# Editing a minibinder against peptide deformylase

The target is bacterial peptide deformylase, the enzyme that removes the formyl group from the start of newly made proteins. The site combines an exposed, acidic strand with a neighbouring pocket lined by loops and a helix. The binder has 63 residues. All structures and binding changes here are predictions of a computational model, not observations.

Target sequence: MSIVKYGEAVLRNKTKPVVDFDDRLRKTIEQMKAKMFEANGVGLAATQVGLDLALFVAKLGEEVYAFVNPVIVPLSMEKNKDEEGCLSVPGVWVEVERFERIRLRAQYPDGKEVDLELEGYHARIVQHEVDHLNGVLIIDRIPPKKRREISEQLDEIARNN

Starting binder: MIKVENPTEEEIEKYKKKFYKLKEENKDKGGKFSLIIKFDDKDGTTPRLIILTYDKNRKNLIF

Predicted complex (target, then binder):
């Protein structure tokens, strides 16, 4: 299992729902958790490892969760700005505006439903990962001027991929 | 870190107020604290989590 880099088509997929909550899914999730830790990340979406599945893992507090078929909505219009990096866009750090508070509805790996209220940094992680599941990268959420400033860096990542 | 299981709705609001008070009190200081609330929905069938974390000195971490 390897991390897919900018330029690969799968990073632009809208993912498919998971329908089978079986041992193969749970094994995939464990591999994703291990890859996330190995890469020193705090989140990892299935498309970042070449899988067209509505699935991500994230470190929330001291625990790592896996969320299947996630849906998020904002809990208020309050937003914040902070820098984000992405394992699929190495060396790129950009300021991204996110909702301060969100609600996440999903299933756990065993298929049980869960409903989370998140704020701040944890809300930011989840919004970032759900973006991946919709084929959205952090470079899509910056002003055109900033996008142009990193254009050569992005081309280099794509060539070396 | 404060972990709470199966609070009432009134208790949920009380713990959230405490979290935001601590966050405001520490906005100019270093620190890290979390509030984790686990409970079931009113119907008793859907687990709910509220995870609130303040960490002013967080490292640049990769998402």
């Amino acid at each position: 299992m390897s991390i897919v880099k900018y330029g690969e088509a799968v990073l632009r997929n809208k993912t498919k729902p998971v329908v089978d909550f079986d041992d193969r899914l749970r094994k995939t999730i464990e591999q994703m958790k291990a890859k996330m830790f190995e890469a020193n990340g705090v989140g990892l979406a299935a498309t970042q490892v070449g899988l067209d599945l509505a699935l991500f893992v994230a470190k929330l507090g001291e625990e790592v969760y896996a969320f299947v078929n996630p849906v998020i909505v904002p809990l208020s219009m309050e937003k914040n700005k902070d820098e984000e990096g992405c394992l699929s866009v190495p060396g790129v750090w950009v300021e991204v505006e996110r909702f301060e508070r969100i609600r996440l509805r999903a299933q756990y790996p065993d298929g049980k439903e869960v409903d989370l209220e998140l704020e701040g940094y944890h809300a930011r992680i989840v919004q970032h990962e759900v973006d991946h599941l919709n084929g959205v990268l952090i470079i899509d959420r910056i002003p055109p001027k900033k996008r142009r400033e990193i254009s050569e860096q992005l081309d280099e990542i794509a060539r070396n991929n | 870190m404060i972990k709470v299981e199966n609070p009432t709705e009134e208790e949920i609001e009380k713990y959230k107020k405490k979290f935001y008070k601590l966050k405001e009190e520490n906005k100019d200081k270093g620190g890290k604290f979390s509030l984790i609330i686990k409970f079931d929905d009113k119907d008793g069938t859907t687990p709910r989590l509220i995870i609130l974390t303040y960490d002013k000195n967080r490292k640049n971490l990769i998402f």

Edited positions always belong to the binder. Each mutant is compared with the parent sequence, the best design up to that point.

## 1. Y20N

The edit is Y to N at position 20, where the helix tyrosine hydrogen-bonds to and rests against target E119. Is this mutant predicted to bind worse than the parent sequence?

Yes, worse. The model cannot place it reliably, but asparagine is probably too short to replace the ring.

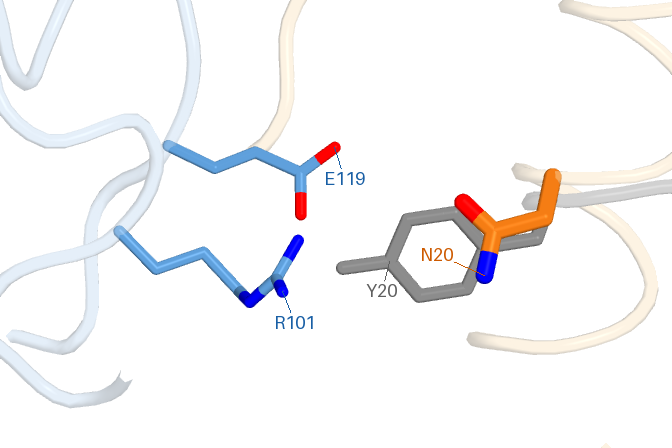
Y20N near target R101 and E119, with the old side chain gray, the new one orange and target residues blue. Each close-up shows one of several predicted models, with close polar atoms joined by dashes; the discussion ignores those that don't recur across predictions.

## 2. K16V, R48Y, R58M

The edits are K to V at position 16, R to Y at 48 and R to M at 58. The old residues form salt bridges with target E117, D115 and D82, respectively. What verdict does the model give?

Unfavourable; predicted binding goes down. The pose is uncertain. Removing positive charges from beside an acidic surface plausibly hurts, though no single edit can be blamed.

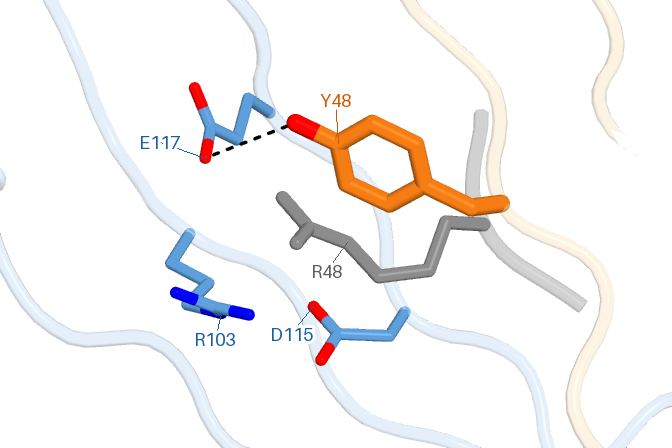
R48Y near target R103, D115 and E117.

## 3. F19P, L52I, L61E

This mutant changes F to P at position 19, L to I at 52 and L to E at 61. Binder F19 and L52 touch target E119, and L61 touches target V42. Would you expect a looser hold?

Yes, the modelled hold loosens, and no dependable pose emerges. Proline may disrupt the binder's helix, but the edits cannot be judged separately here.

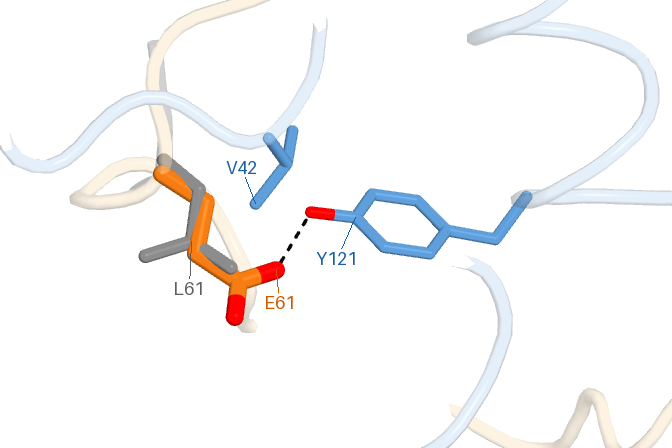
L61E near target V42 and Y121.

## 4. I62L

The edit is I to L at position 62. This loop residue makes a backbone hydrogen bond with target V42 and nestles against target C86, L87 and W93. Would binding get stronger?

No, predicted binding stays about the same. The mutant's placement is doubtful, though a similar hydrophobic side chain may serve equally well.

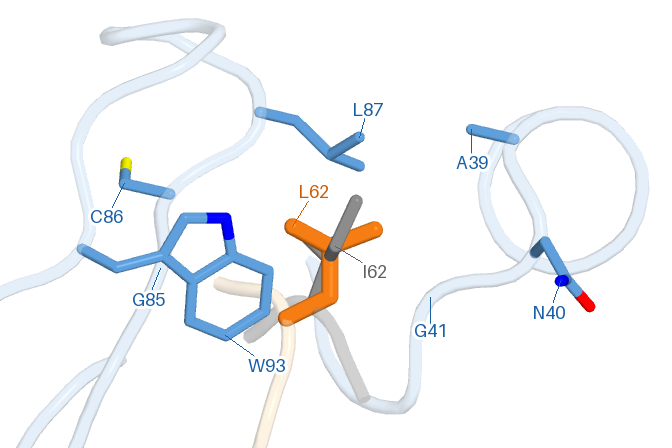
I62L near target C86, L87 and W93.

## 5. I50L

The edit is I to L at position 50, in the binder's third strand, against target E117. Does this mutant bind worse than the parent sequence?

Yes, it is predicted to be worse. There is no trustworthy pose to explain why, although isoleucine generally suits strands better than leucine.

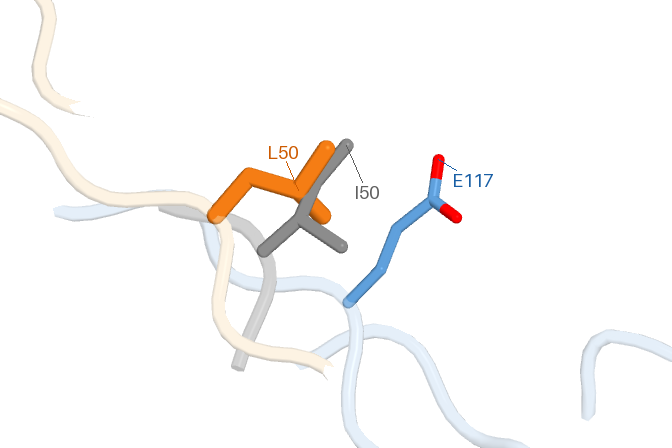
I50L near target E117.

## 6. L52W

The edit is L to W at position 52, a third-strand residue lying against target E119. What verdict would you give it?

Strongly favourable; predicted binding rises greatly, and this mutant becomes the parent sequence. Yet W52 makes no lasting target contact. The binder shifts: its K32 forms a salt bridge with target D82, and its F33 a backbone hydrogen bond with target Y121. Bonds from binder K16 to target E117 and binder P47 to target D115 disappear. The bulky ring may favour an arrangement in which the second strand, instead of the third, pairs with the target.

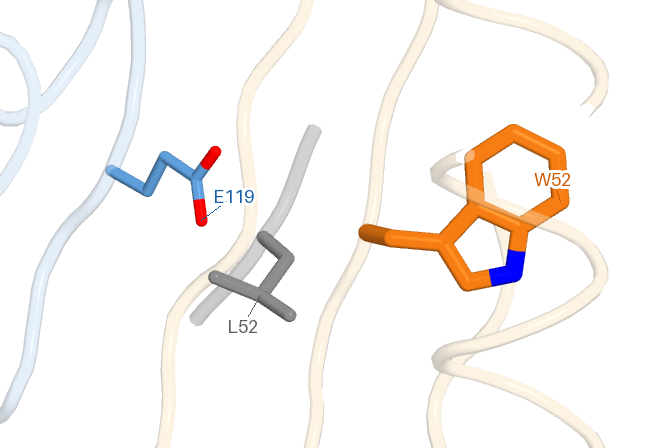
L52W near target E119.

## 7. I51S

The edit is I to S at position 51, a third-strand residue with no persistent target contact in the parent sequence. Would you expect the hold to loosen?

Yes, the predicted hold loosens sharply, with no reliable pose. Contacts do not explain this; isoleucine may support the binder's own fold.

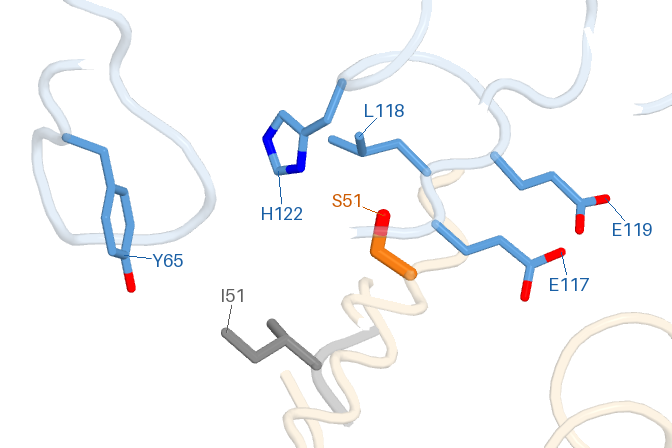
I51S, laid onto the earlier design's pose, near target Y65, E117, L118, E119 and H122.

## 8. L35D

The edit is L to D at position 35, whose second-strand backbone hydrogen-bonds with target E119. Would binding get stronger?

No, computed binding weakens greatly, and the pose is unresolved. Aspartate is a poor strand former and probably repels the nearby target glutamates.

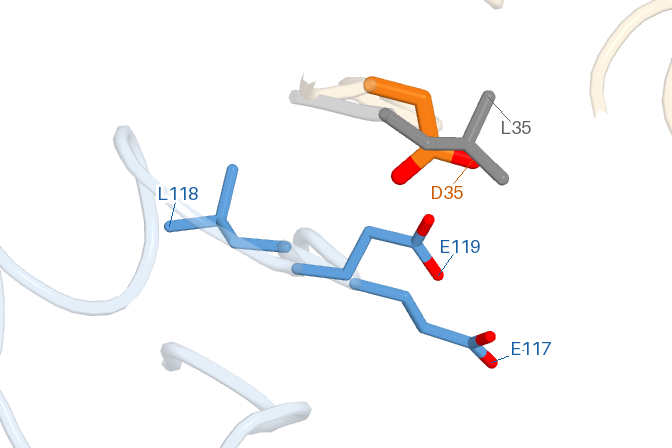
L35D near target E117, L118 and E119.

## 9. L61E

The edit is L to E at position 61, now alone and alongside W52. The leucine touches target V42. Is this mutant worse at binding than the parent sequence?

No, it is predicted to be better and becomes the parent sequence. Binder E61 keeps the V42 contact and adds packing and a hydrogen bond with target Y121, while binder I62 gains contact with target G85. The new bond probably steadies the tail. An edit in a losing combination, as in mutant 3, can still be useful.

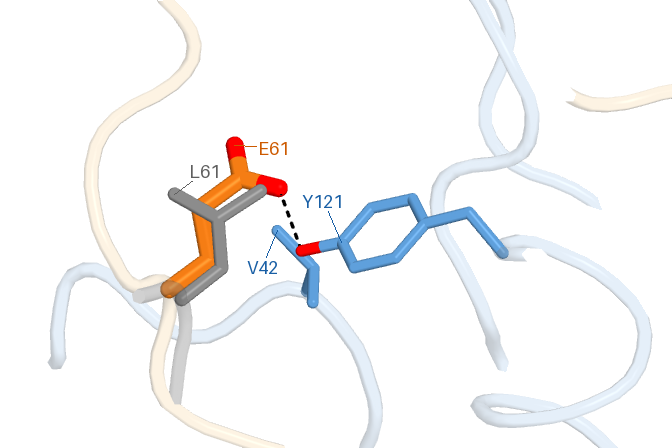
L61E near target V42 and Y121.

## 10. M1H, K3R, E61V

The edits are M to H at position 1, K to R at 3 and E to V at 61. Binder M1 grazes target E62, K3 has no regular contact, and E61 engages target V42 and Y121. What is the verdict?

Very unfavourable; predicted binding drops steeply. H1 still only brushes target E62, and R3 gains a salt bridge with target E63. V61 keeps V42 but loses Y121, a plausible cause that this combination cannot isolate.

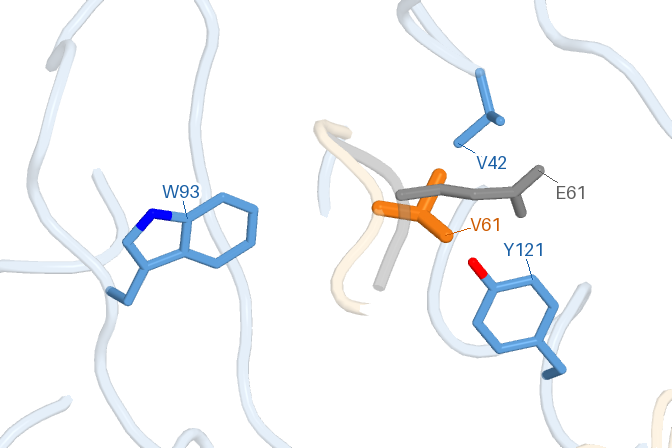
E61V near target V42, W93 and Y121.

## 11. I36L, W52L, F63I

This mutant changes I to L at position 36, W to L at 52 and F to I at 63. Binder I36 touches target L118, W52 has no stable target contact, and F63 fills the pocket around target V42, I125 and H128. Would you expect a looser hold?

Yes, the modelled hold is much looser, and the placement uncertain. Reverting position 52 and shrinking the pocket residue are both suspects.

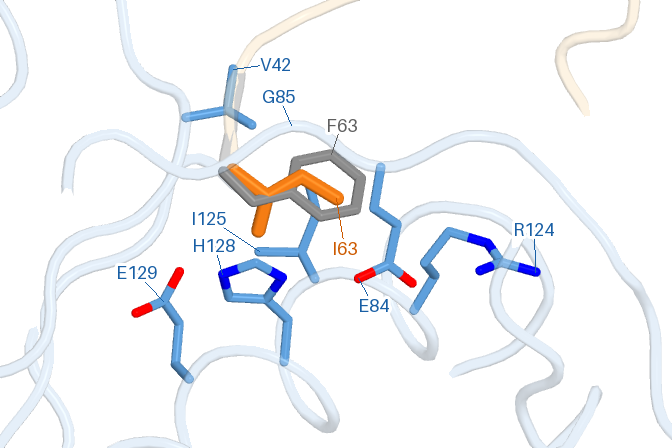
F63I near target V42, E84, R124, I125 and H128.

## 12. R58K

The edit is R to K at position 58, a loop residue leaning on target Y121. Would binding get stronger?

No, predicted binding barely moves. Lysine keeps that contact, suggesting that either long, positive side chain will do.

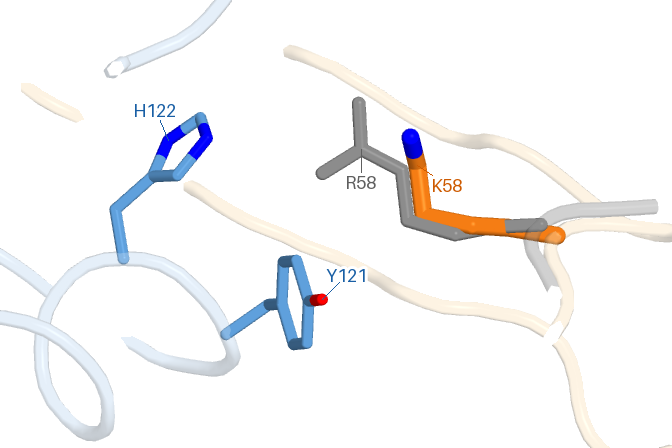
R58K near target Y121 and H122.

## 13. S34Y

The edit is S to Y at position 34, where the second-strand serine hydrogen-bonds to target H122, including its backbone. Does this mutant bind worse than the parent sequence?

Yes, far worse in the prediction. Tyrosine touches target G61 and H122 but loses the hydrogen bonds. This spot seems to need a small polar group.

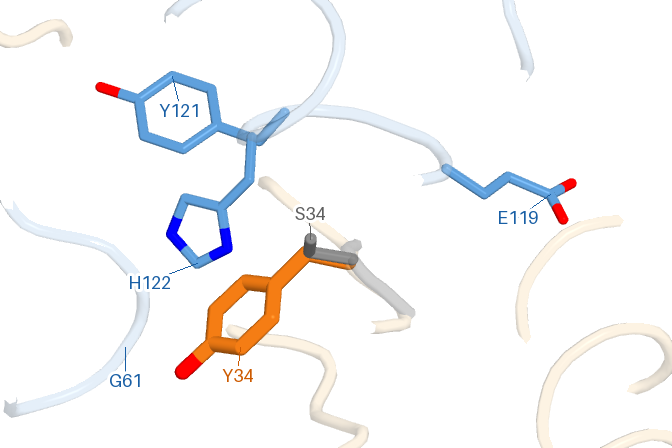
S34Y near target G61 and H122.

## 14. F63D

The edit is F to D at position 63. The phenylalanine sits among target V42, E84, Y121, R124, I125 and H128, its backbone bonded to target G85. What verdict would you give?

Strongly unfavourable; computed binding plunges. Aspartate only skims the target loops around G43, C86 and W93, and binder E61 loses target V42. A small, charged side chain apparently cannot replace the ring in this pocket.

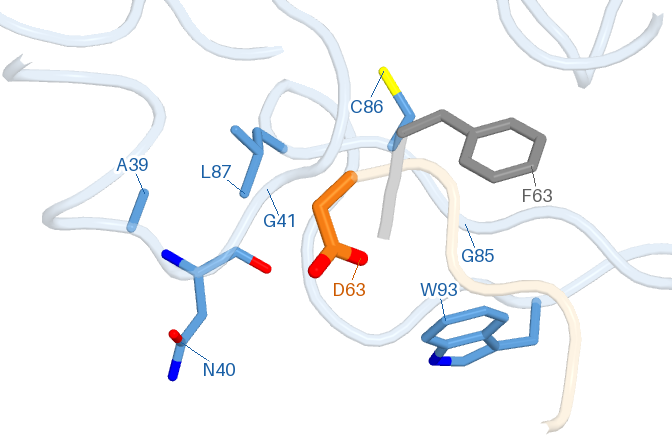
F63D near target G85, C86, L87 and W93.

## 15. I62V

The edit is I to V at position 62, which contacts target G85, C86, L87 and W93 and bonds to the backbone of target V42. Would you expect the hold to loosen?

No, the predicted hold is about the same. Valine keeps all of these except G85. Together with mutant 4, this suggests some freedom among branched hydrophobic residues.

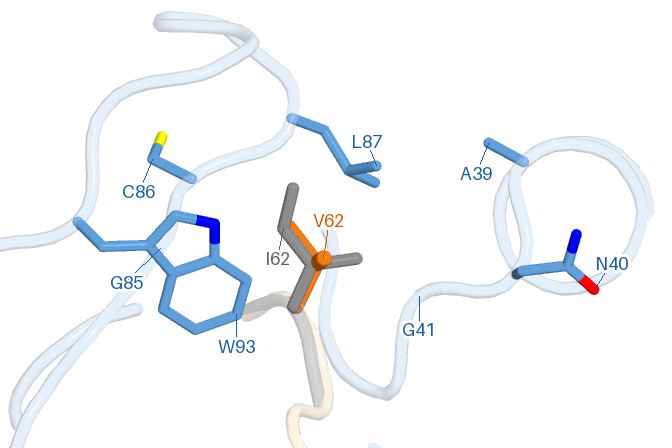
I62V near target G85, C86, L87 and W93.

## 16. E61M

The edit is E to M at position 61, where glutamate touches target V42 and hydrogen-bonds to target Y121. Would binding get stronger?

No, it is predicted to weaken. Like leucine and valine, methionine contacts only V42. Length alone seems insufficient without a good hydrogen-bond acceptor for Y121.

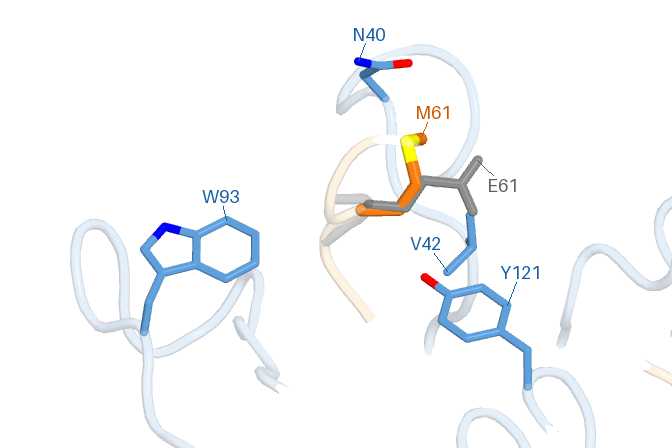
E61M near target V42, W93 and Y121.

## 17. L35K, F39Y, N60K

The edits are L to K at position 35, F to Y at 39 and N to K at 60. Binder L35 pairs with the backbone of target E119, F39 touches target R103, D115 and E117, and N60 hydrogen-bonds to target E83 beside W93. Is this mutant worse at binding than the parent sequence?

No, it is predicted to be better, and all three edits are kept. K35 and K60 form salt bridges with target E119 and E83, while Y39 hydrogen-bonds to target E117 and leaves D115. Binder K32 loses its bridge to target D82. Better pairing with the target's glutamates probably helps, but the credit cannot be divided.

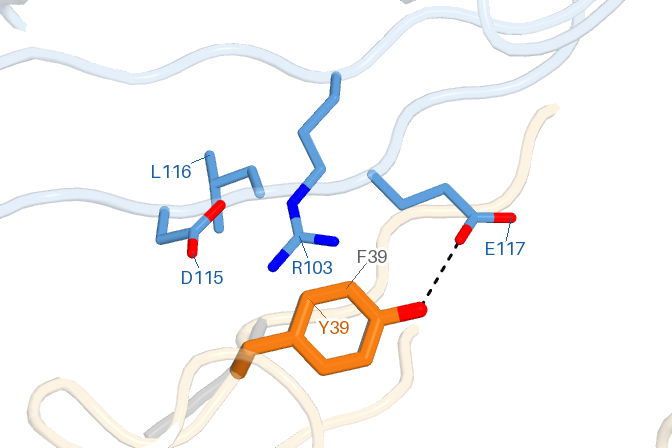
F39Y near target R103, D115 and E117.

## The resulting design

Mutant 17 is the best overall. It carries L35K, F39Y, L52W, N60K and L61E, has a confidently modelled interface, and is predicted to bind far better than the starting binder.

Final binder: MIKVENPTEEEIEKYKKKFYKLKEENKDKGGKFSKIIKYDDKDGTTPRLIIWTYDKNRKKEIF

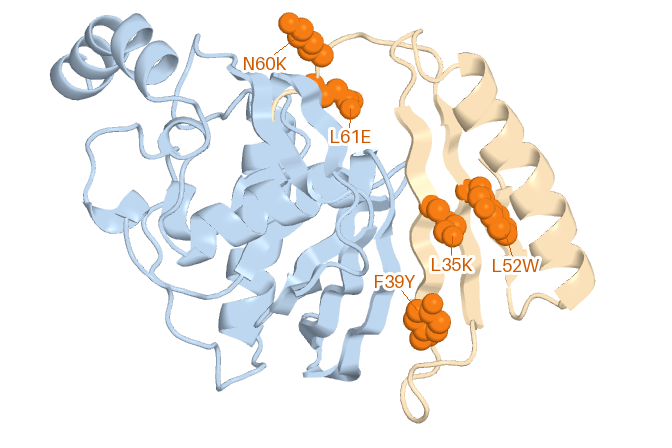
The final complex, with the target pale blue, the binder pale orange and side chains that differ from the start as orange spheres.

## What does this target want from a binder?

The predictions favour a binder strand, here positions 33 to 37, paired by its backbone with the target from E117 to Y121. It works best with a small polar residue at 34 for target H122, and carries a hydrophobic one at 36 against target L60, L116 and L118. Lysines at 35 and 60 and tyrosine at 39, favoured as a group, meet target glutamates, as do the helix residues Y20 and K23.

In the binder's tail, the predictions favour glutamate at 61 for target Y121, a branched hydrophobic residue at 62, and phenylalanine at 63 to fill the pocket. They also favour keeping I51 and W52, although neither steadily touches the target.

They argue against an acid at 35, bulk at 34, a purely hydrophobic side chain at 61, and a small charged one at 63.